# A Helical Minibinder Against a SHOCT Domain-Containing Protein

The starting design is a 71-residue minibinder that lays two helices against a largely helical surface of a SHOCT domain-containing protein from a Verrucomicrobiota bacterium. All structures and binding outcomes described here are computed, not measured.

Target sequence: MNVLLGMIALTGTIAAAGCGYGLQRCRQARRRDEERAAAEAEVRREAENLELVIEQLDALHRQTGFNVSTSRAEVQKALEELRRTAPPSAGR

Starting design: SLSGEERERMEEARRMRMLAAGLRRLAKNLRERAERRKRVGTGLALRIARRLEKAAKALEEMAREIEEARP

Folding the sequences together gives this model.
């Protein structure tokens, strides 16, 4: 109970000081960074899904000889556009 | 010949249809995100969705041709 009251009072003081100054700027910057990280993770997952589709199209072509070049070209172009705007950042 | 080879070609057409459905699902997710977010490359997401829909349509047409062709 006392720890909860202390945390509420501390939070209220920080929120008041940050309403238009440094704490609000830090909170907004952290949210933008988190939103960017989430968006990059979503793009990375989408690129992985497209890579899997390309692999399945290649396997289908090898097994059957069917011409999937039109579909593969569109998926490959989509993958290249994703990579161009969100480069692979596995080391980041 | 009505052997398993014709059945395997029909199964491959089915795999093409499943890939196309997956591409349409990804395109739908991209379109919904572009409408909600509006800040992360809305034009890029829509362009990619259109490419995936084109790819899905080509796969569905190929699968239909395989199912209709009876050489």
């Amino acid at each position: 109970m006392n720890v909860l009251l202390g945390m509420i009072a501390l939070t209220g003081t920080i929120a008041a000081a940050g309403c238009g100054y440094g704490l609000q700027r830090c909170r907004q910057a952290r949210r933008r960074d988190e939103e960017r990280a989430a968006a990059e993770a979503e793009v990375r997952r989408e690129a992985e899904n497209l890579e899997l589709v390309i692999e399945q199209l290649d396997a289908l072509h090898r097994q059957t000889g069917f011409n999937v070049s039109t579909s593969r070209a569109e998926v490959q172009k989509a993958l290249e556009e994703l990579r161009r705007t969100a480069p692979p950042s596995a080391g980041r | 010949s009505l052997s398993g080879e014709e059945r395997e070609r029909m199964e491959e057409a089915r795999r093409m249809r499943m890939l196309a459905a997956g591409l349409r699902r990804l395109a739908k997710n991209l379109r919904e995100r572009a409408e909600r977010r509006k800040r992360v490359g809305t034009g890029l997401a829509l362009r990619i969705a259109r490419r995936l829909e084109k790819a899905a349509k080509a796969l569905e047409e190929m699968a239909r041709e395989i199912e209709e062709a009876r050489p």

The binder's M16, L19 and L23 on helix 1, and I48, L52 and L59 on helix 2, meet a mostly nonpolar surface that includes target L50, V53, L57, L60, V75, A78 and L82. Binder arginines pair with target E42, E46, E74 and E81. Each mutant is compared with the working design, the best one so far, which at first is the starting design.

## The ends of the helices

R37N replaces an arginine late in binder helix 1 that has no lasting contact with the target. The calculation strongly disfavors this mutant and cannot place it reliably. The contacts do not explain why, although asparagine is a poorer helix former and gives up a positive charge near an acidic region.

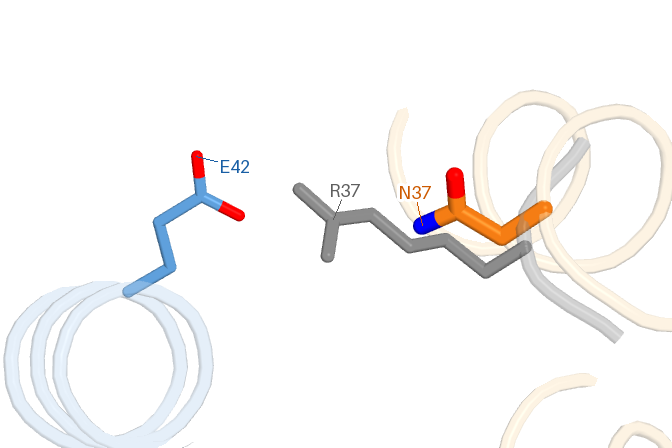
R37N near target E42, with the old side chain gray, the new one orange and target residues blue, as in all close-ups. Each close-up shows one of several predicted models, with close polar atoms joined by dashes; the description keeps to bonds found in a majority of the models.

I66M changes the helix 2 residue that rests against F66, in a target loop. Predicted affinity is much lower, and the binding mode becomes uncertain. Both side chains are nonpolar, so the ring may be better served by compact, branched isoleucine than by flexible methionine.

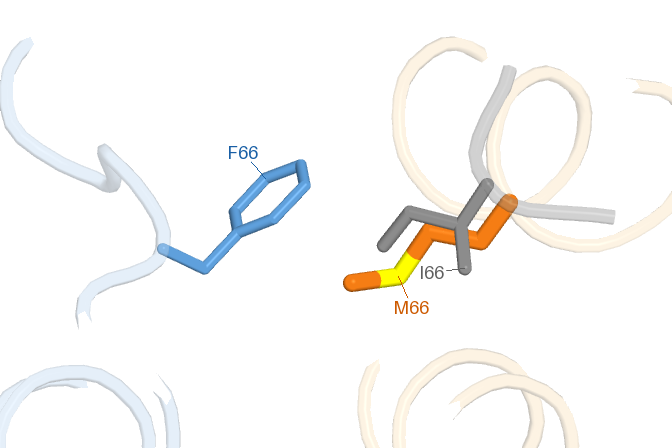
I66M beside target F66.

## Around target E74 and Q56

K54Q removes the charge from a helix 2 lysine lying along target E74. The mutant is far inferior by the score, with no dependable model of the complex. Lost attraction to the glutamate is a plausible cause.

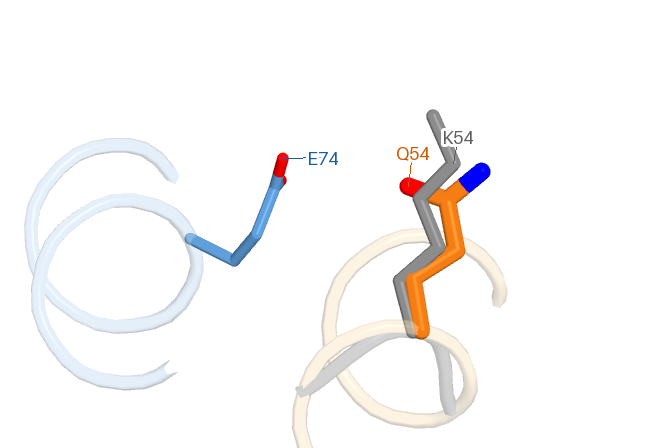
K54Q and target E74, with the mutant superimposed on the earlier pose.

L19A shortens a helix 1 leucine that leans on target Q56. This substitution is expected to hurt badly, and the binder's position is left unresolved. A methyl group probably cannot fill the space leucine occupied.

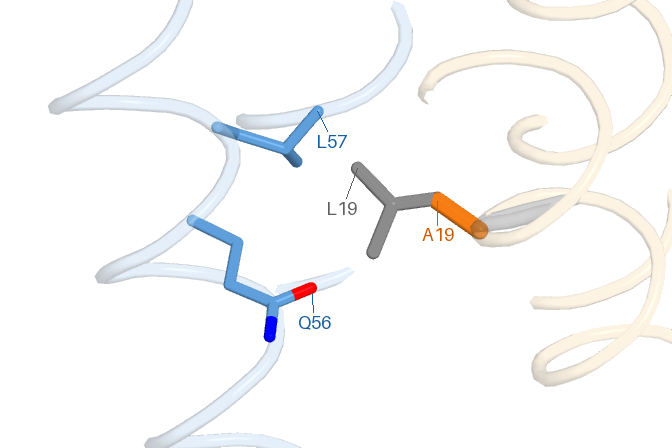
L19A with target Q56 and L57, the mutant overlaid on the earlier pose.

R51M alters a helix 2 arginine that forms salt bridges with target E74 and E81 and lies against A78 and the similarly charged K77. The calculation disfavors it by a wide margin and settles on no trustworthy arrangement. Methionine keeps a long nonpolar stem but cannot form ion pairs, which suggests that the bridges outweigh any repulsion from K77.

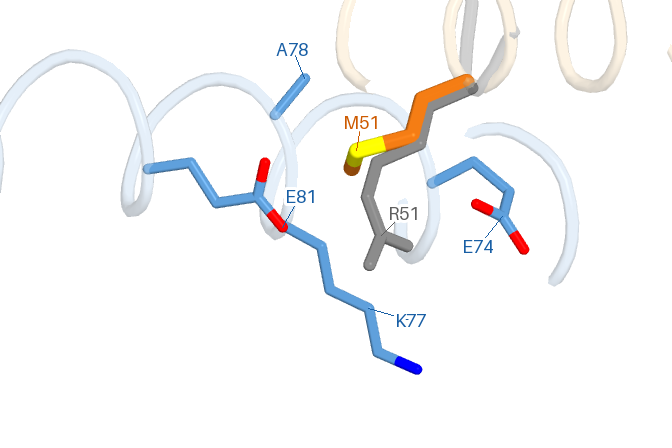
R51M among target E74, K77, A78 and E81, with the mutant placed on the earlier pose.

K54E reverses the charge of the binder lysine beside target E74. Predicted affinity is again far lower, and the docking is unreliable. Repulsion could contribute, but neutral glutamine also fares poorly, so the simplest shared explanation is the missing positive charge.

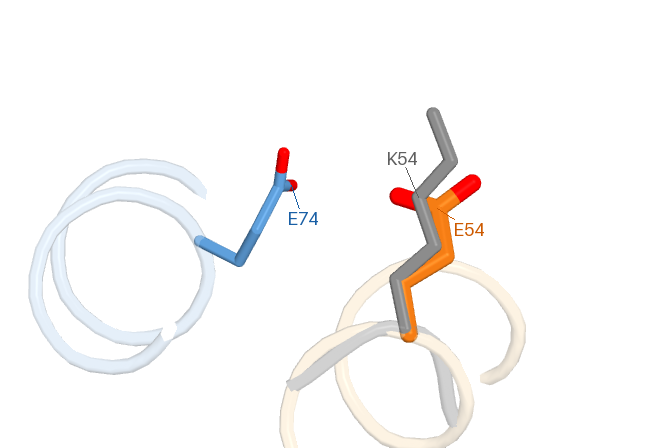
K54E and target E74, with the mutant aligned to the earlier pose.

## Helix 2 along target N67 to S71

M62H puts a polar ring in place of a binder methionine that only grazes N67 in the target loop. The mutant is greatly inferior by the score, and its placement is in doubt. So slight a contact hardly accounts for this; methionine may instead support the binder's own fold.

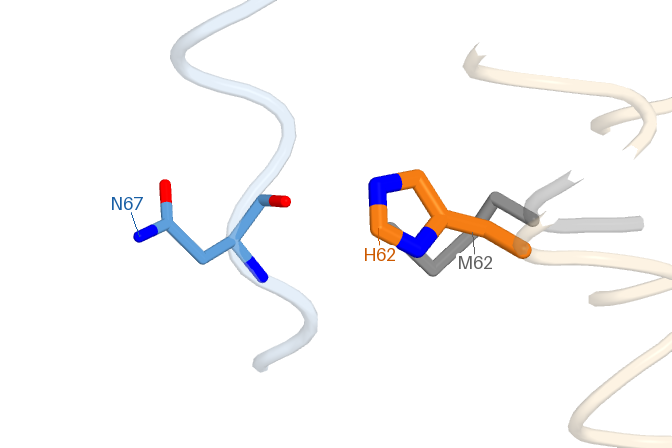
M62H near target N67.

A58M lengthens a binder alanine that touches target T70. The calculation favors this mutant, and it becomes the working design. M58 reaches both T70 and S71. Elsewhere, binder L19 gains contact with target L57, L26 with L50, and R51 lies closer along E81, while the backbone hydrogen bond from binder A55 to target S71 disappears. The longer side chain probably covers more surface and lets the helices settle a little differently.

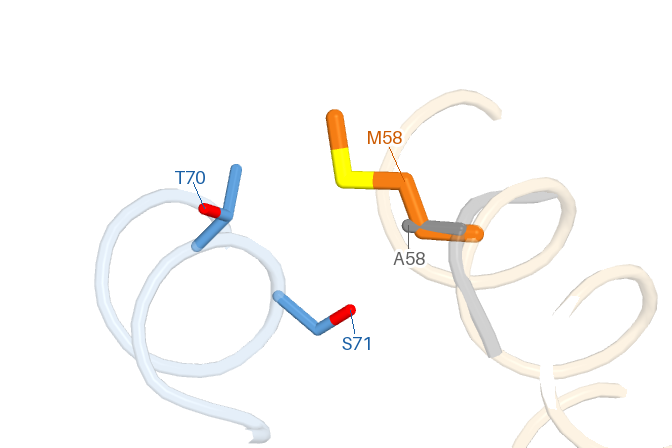
A58M against target T70 and S71.

## The binder's turn and its flanking helices

L52Q introduces an amide where a helix 2 leucine meets target L50 and A78. Predicted affinity is sharply lower, and no convincing complex emerges. Glutamine is similar in size, so the likely cost is burying a polar group between nonpolar neighbors.

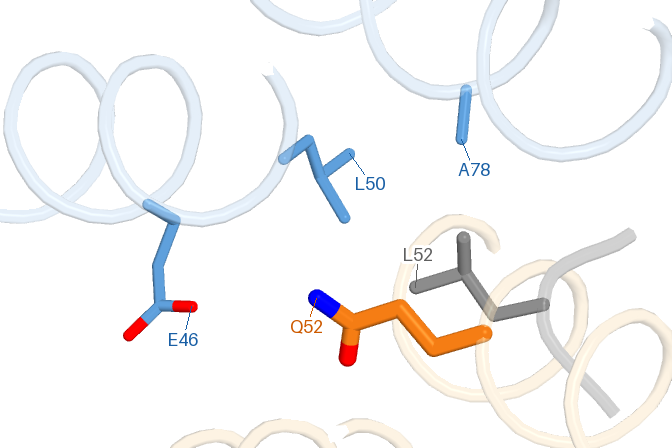
L52Q with target E46, L50 and A78.

L44A trims a leucine near the start of binder helix 2 that contacts target T85. The mutant is superior by the score and is carried forward alongside A58M. A44 only brushes E81 and T85, and binder R47 now lies against target E81 in place of R51, which keeps its salt bridge. This polar edge may have little use for a bulky hydrophobic group, and alanine suits a helix well.

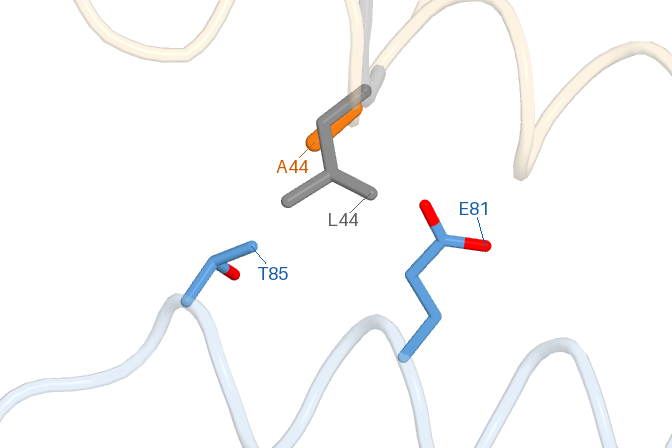
L44A beside target E81 and T85.

T42S removes a methyl group at the beginning of binder helix 2, where threonine makes no persistent target contact. Predicted affinity is essentially unchanged, and the working design keeps threonine. Serine also stays clear of the target, consistent with a position outside the interface.

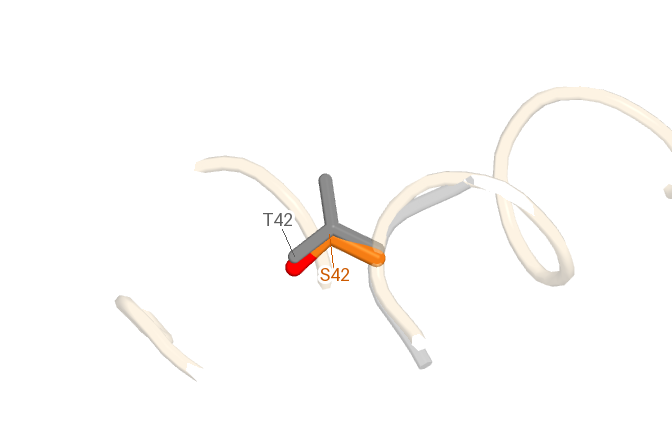
T42S, with no target residue close enough to draw.

R33S shortens a helix 1 arginine that lies along target E42 and forms salt bridges with E42 and E46. The substitution is expected to hurt considerably. S33 does not hold any target contact, and a new one between binder L30 and target E46 apparently cannot make up for the lost ion pairs.

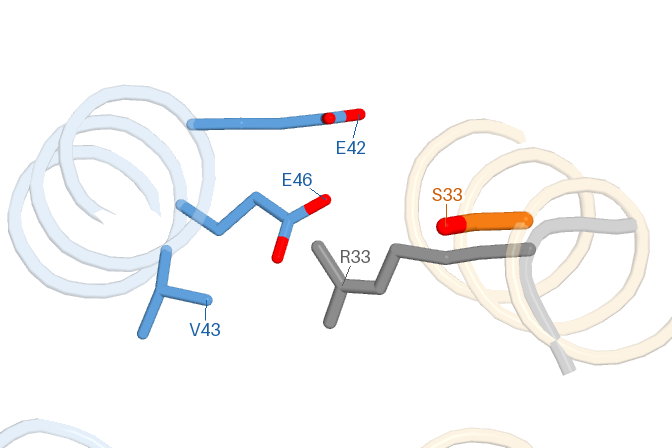
R33S facing target E42, V43 and E46.

I48H replaces a helix 2 isoleucine nestled against target A78, E81 and L82. It is heavily disfavored by the calculation, which yields no credible pose. A flat, polar imidazole is probably a poor match for a site shaped largely by aliphatic groups.

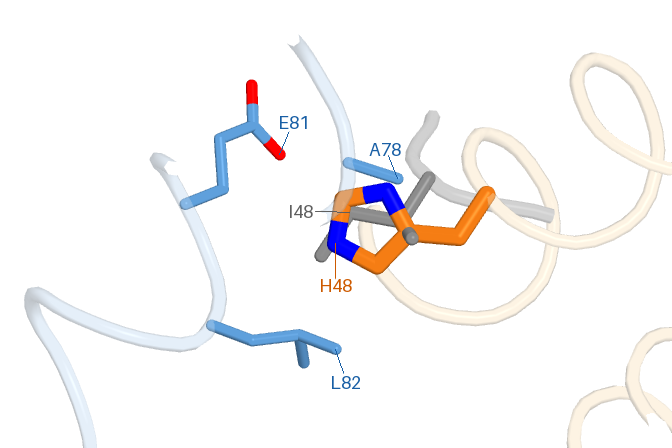
I48H among target A78, E81 and L82.

R33G removes the whole side chain that bridges target E42 and E46. This mutant is far inferior by the score. G33 scarcely reaches E42, and binder L30 again meets target E46. Glycine may also loosen the helix, but the similar result with serine points to the lost salt bridges.

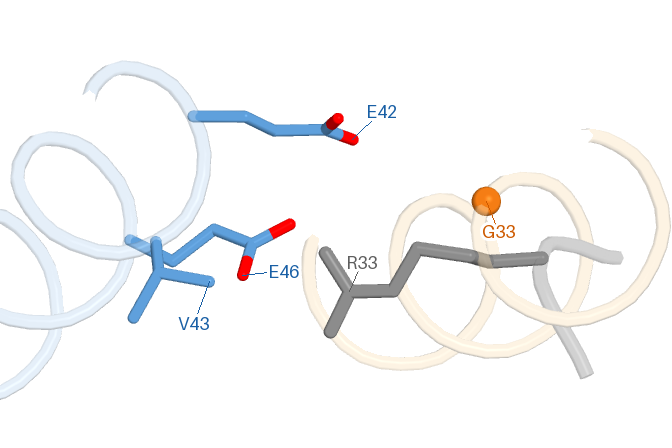
R33G opposite target E42, V43 and E46.

## The middle of the interface

L19G strips away a binder leucine that, in the working design, touches target V53, Q56 and L57. Predicted affinity is much lower, and the model gives no clear binding position. Together with L19A, this suggests that the site needs nonpolar bulk.

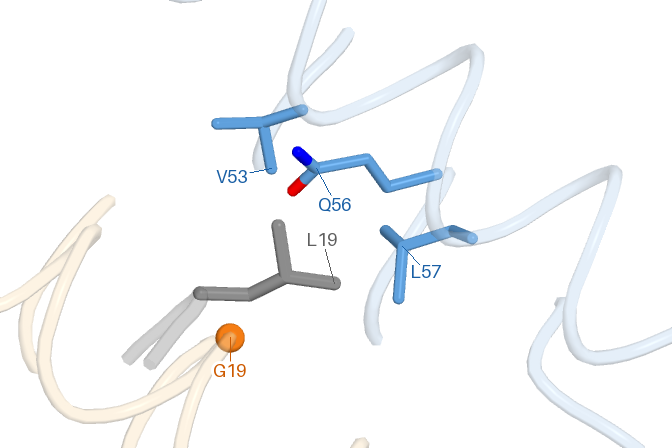
L19G with target V53, Q56 and L57.

A55E places a larger, charged side chain where a helix 2 alanine sits against target S71. The calculation strongly disfavors it. The binder adopts a different pose, in which E55 makes only glancing contact with T70 and S71. Glutamate likely has too little room in the original arrangement, and nearby target E74 may repel it.

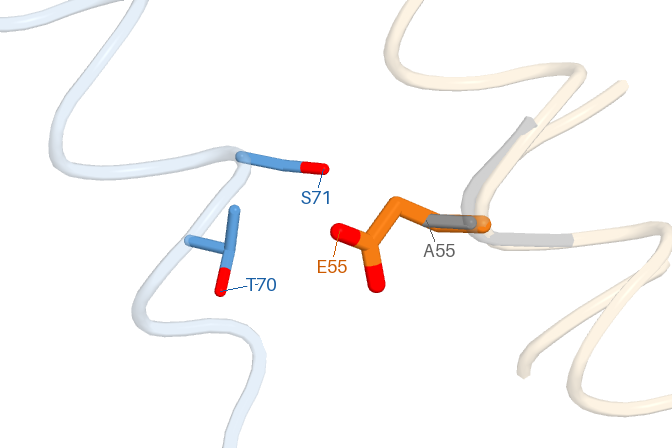
A55E near target T70 and S71, with the old binder superimposed on the new pose.

## The outer edges

E12A shortens a glutamate early in binder helix 1 that rests on target T64 and F66. The substitution is expected to help and joins the working design. A12 keeps both contacts, and binder R15 gains one with target L60. Alanine may spare the cost of partly burying an unpaired charge beside an aromatic ring, while letting the helix sit closer.

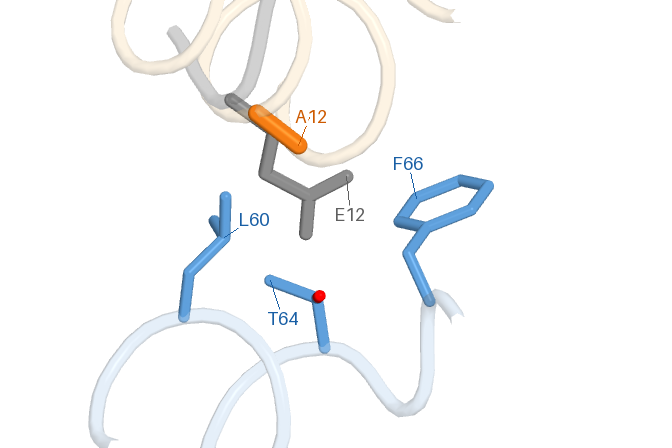
E12A with target L60, T64 and F66.

T42S is now tried with E12A present, the binder threonine still lacking any regular target contact. The mutant is about equal by the score, so threonine stays. Serine once more makes no lasting contact, suggesting that either small hydroxyl side chain serves here.

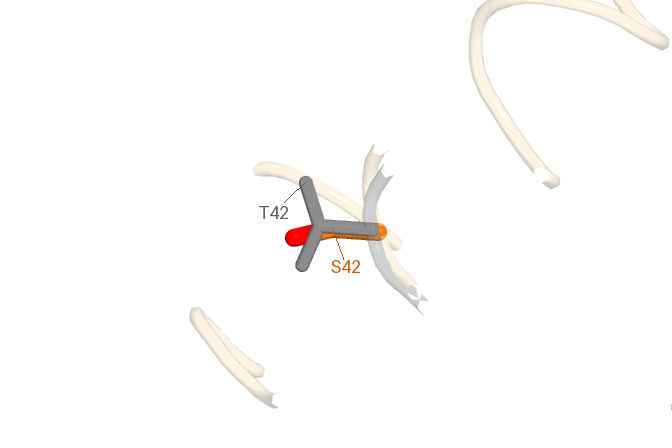
T42S, again with no target residue near enough to show.

## What the target wants from a binder

The best design overall carries E12A/L44A/A58M. Its predicted affinity is far higher than that of the starting design, and its interface is modelled with confidence.

Final design: SLSGEERERMEAARRMRMLAAGLRRLAKNLRERAERRKRVGTGAALRIARRLEKAAKMLEEMAREIEEARP

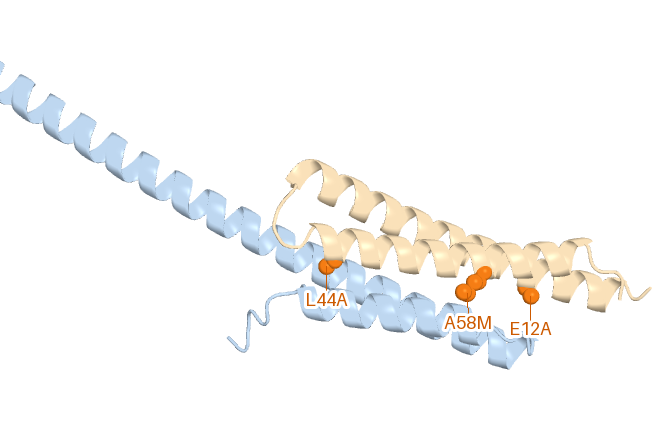
The final complex, with the target pale blue, the binder pale orange and side chains that differ from the start as orange spheres.

The predictions favor a nonpolar center made of substantial aliphatic side chains: binder L19 against target V53, Q56 and L57, I48 against L82, L52 against L50 and A78, and I66 against F66. Binder M16, L23, L26 and L59 extend this surface in the model, though none was varied. Around it, the calculations favor long, positively charged side chains facing the target's glutamates: R33 with E42 and E46, R51 with E74 and E81, and K54, which forms a salt bridge with E74 in the final model.

Preferred size depends on location. Methionine is favored at binder position 58, where it spans target T70 and S71, whereas alanine is favored at the edge positions 12 and 44 and over glutamate at 55. Binder position 42 accepts serine or threonine.

The changes to avoid, according to the predictions, are shrinking L19, putting polar groups at 48 or 52, exchanging I66 for methionine, and removing the positive charge at 33, 51 or 54. Binder R37 and M62 are also best kept, since the replacements tried there are strongly disfavored even though these residues make little or no contact with the target.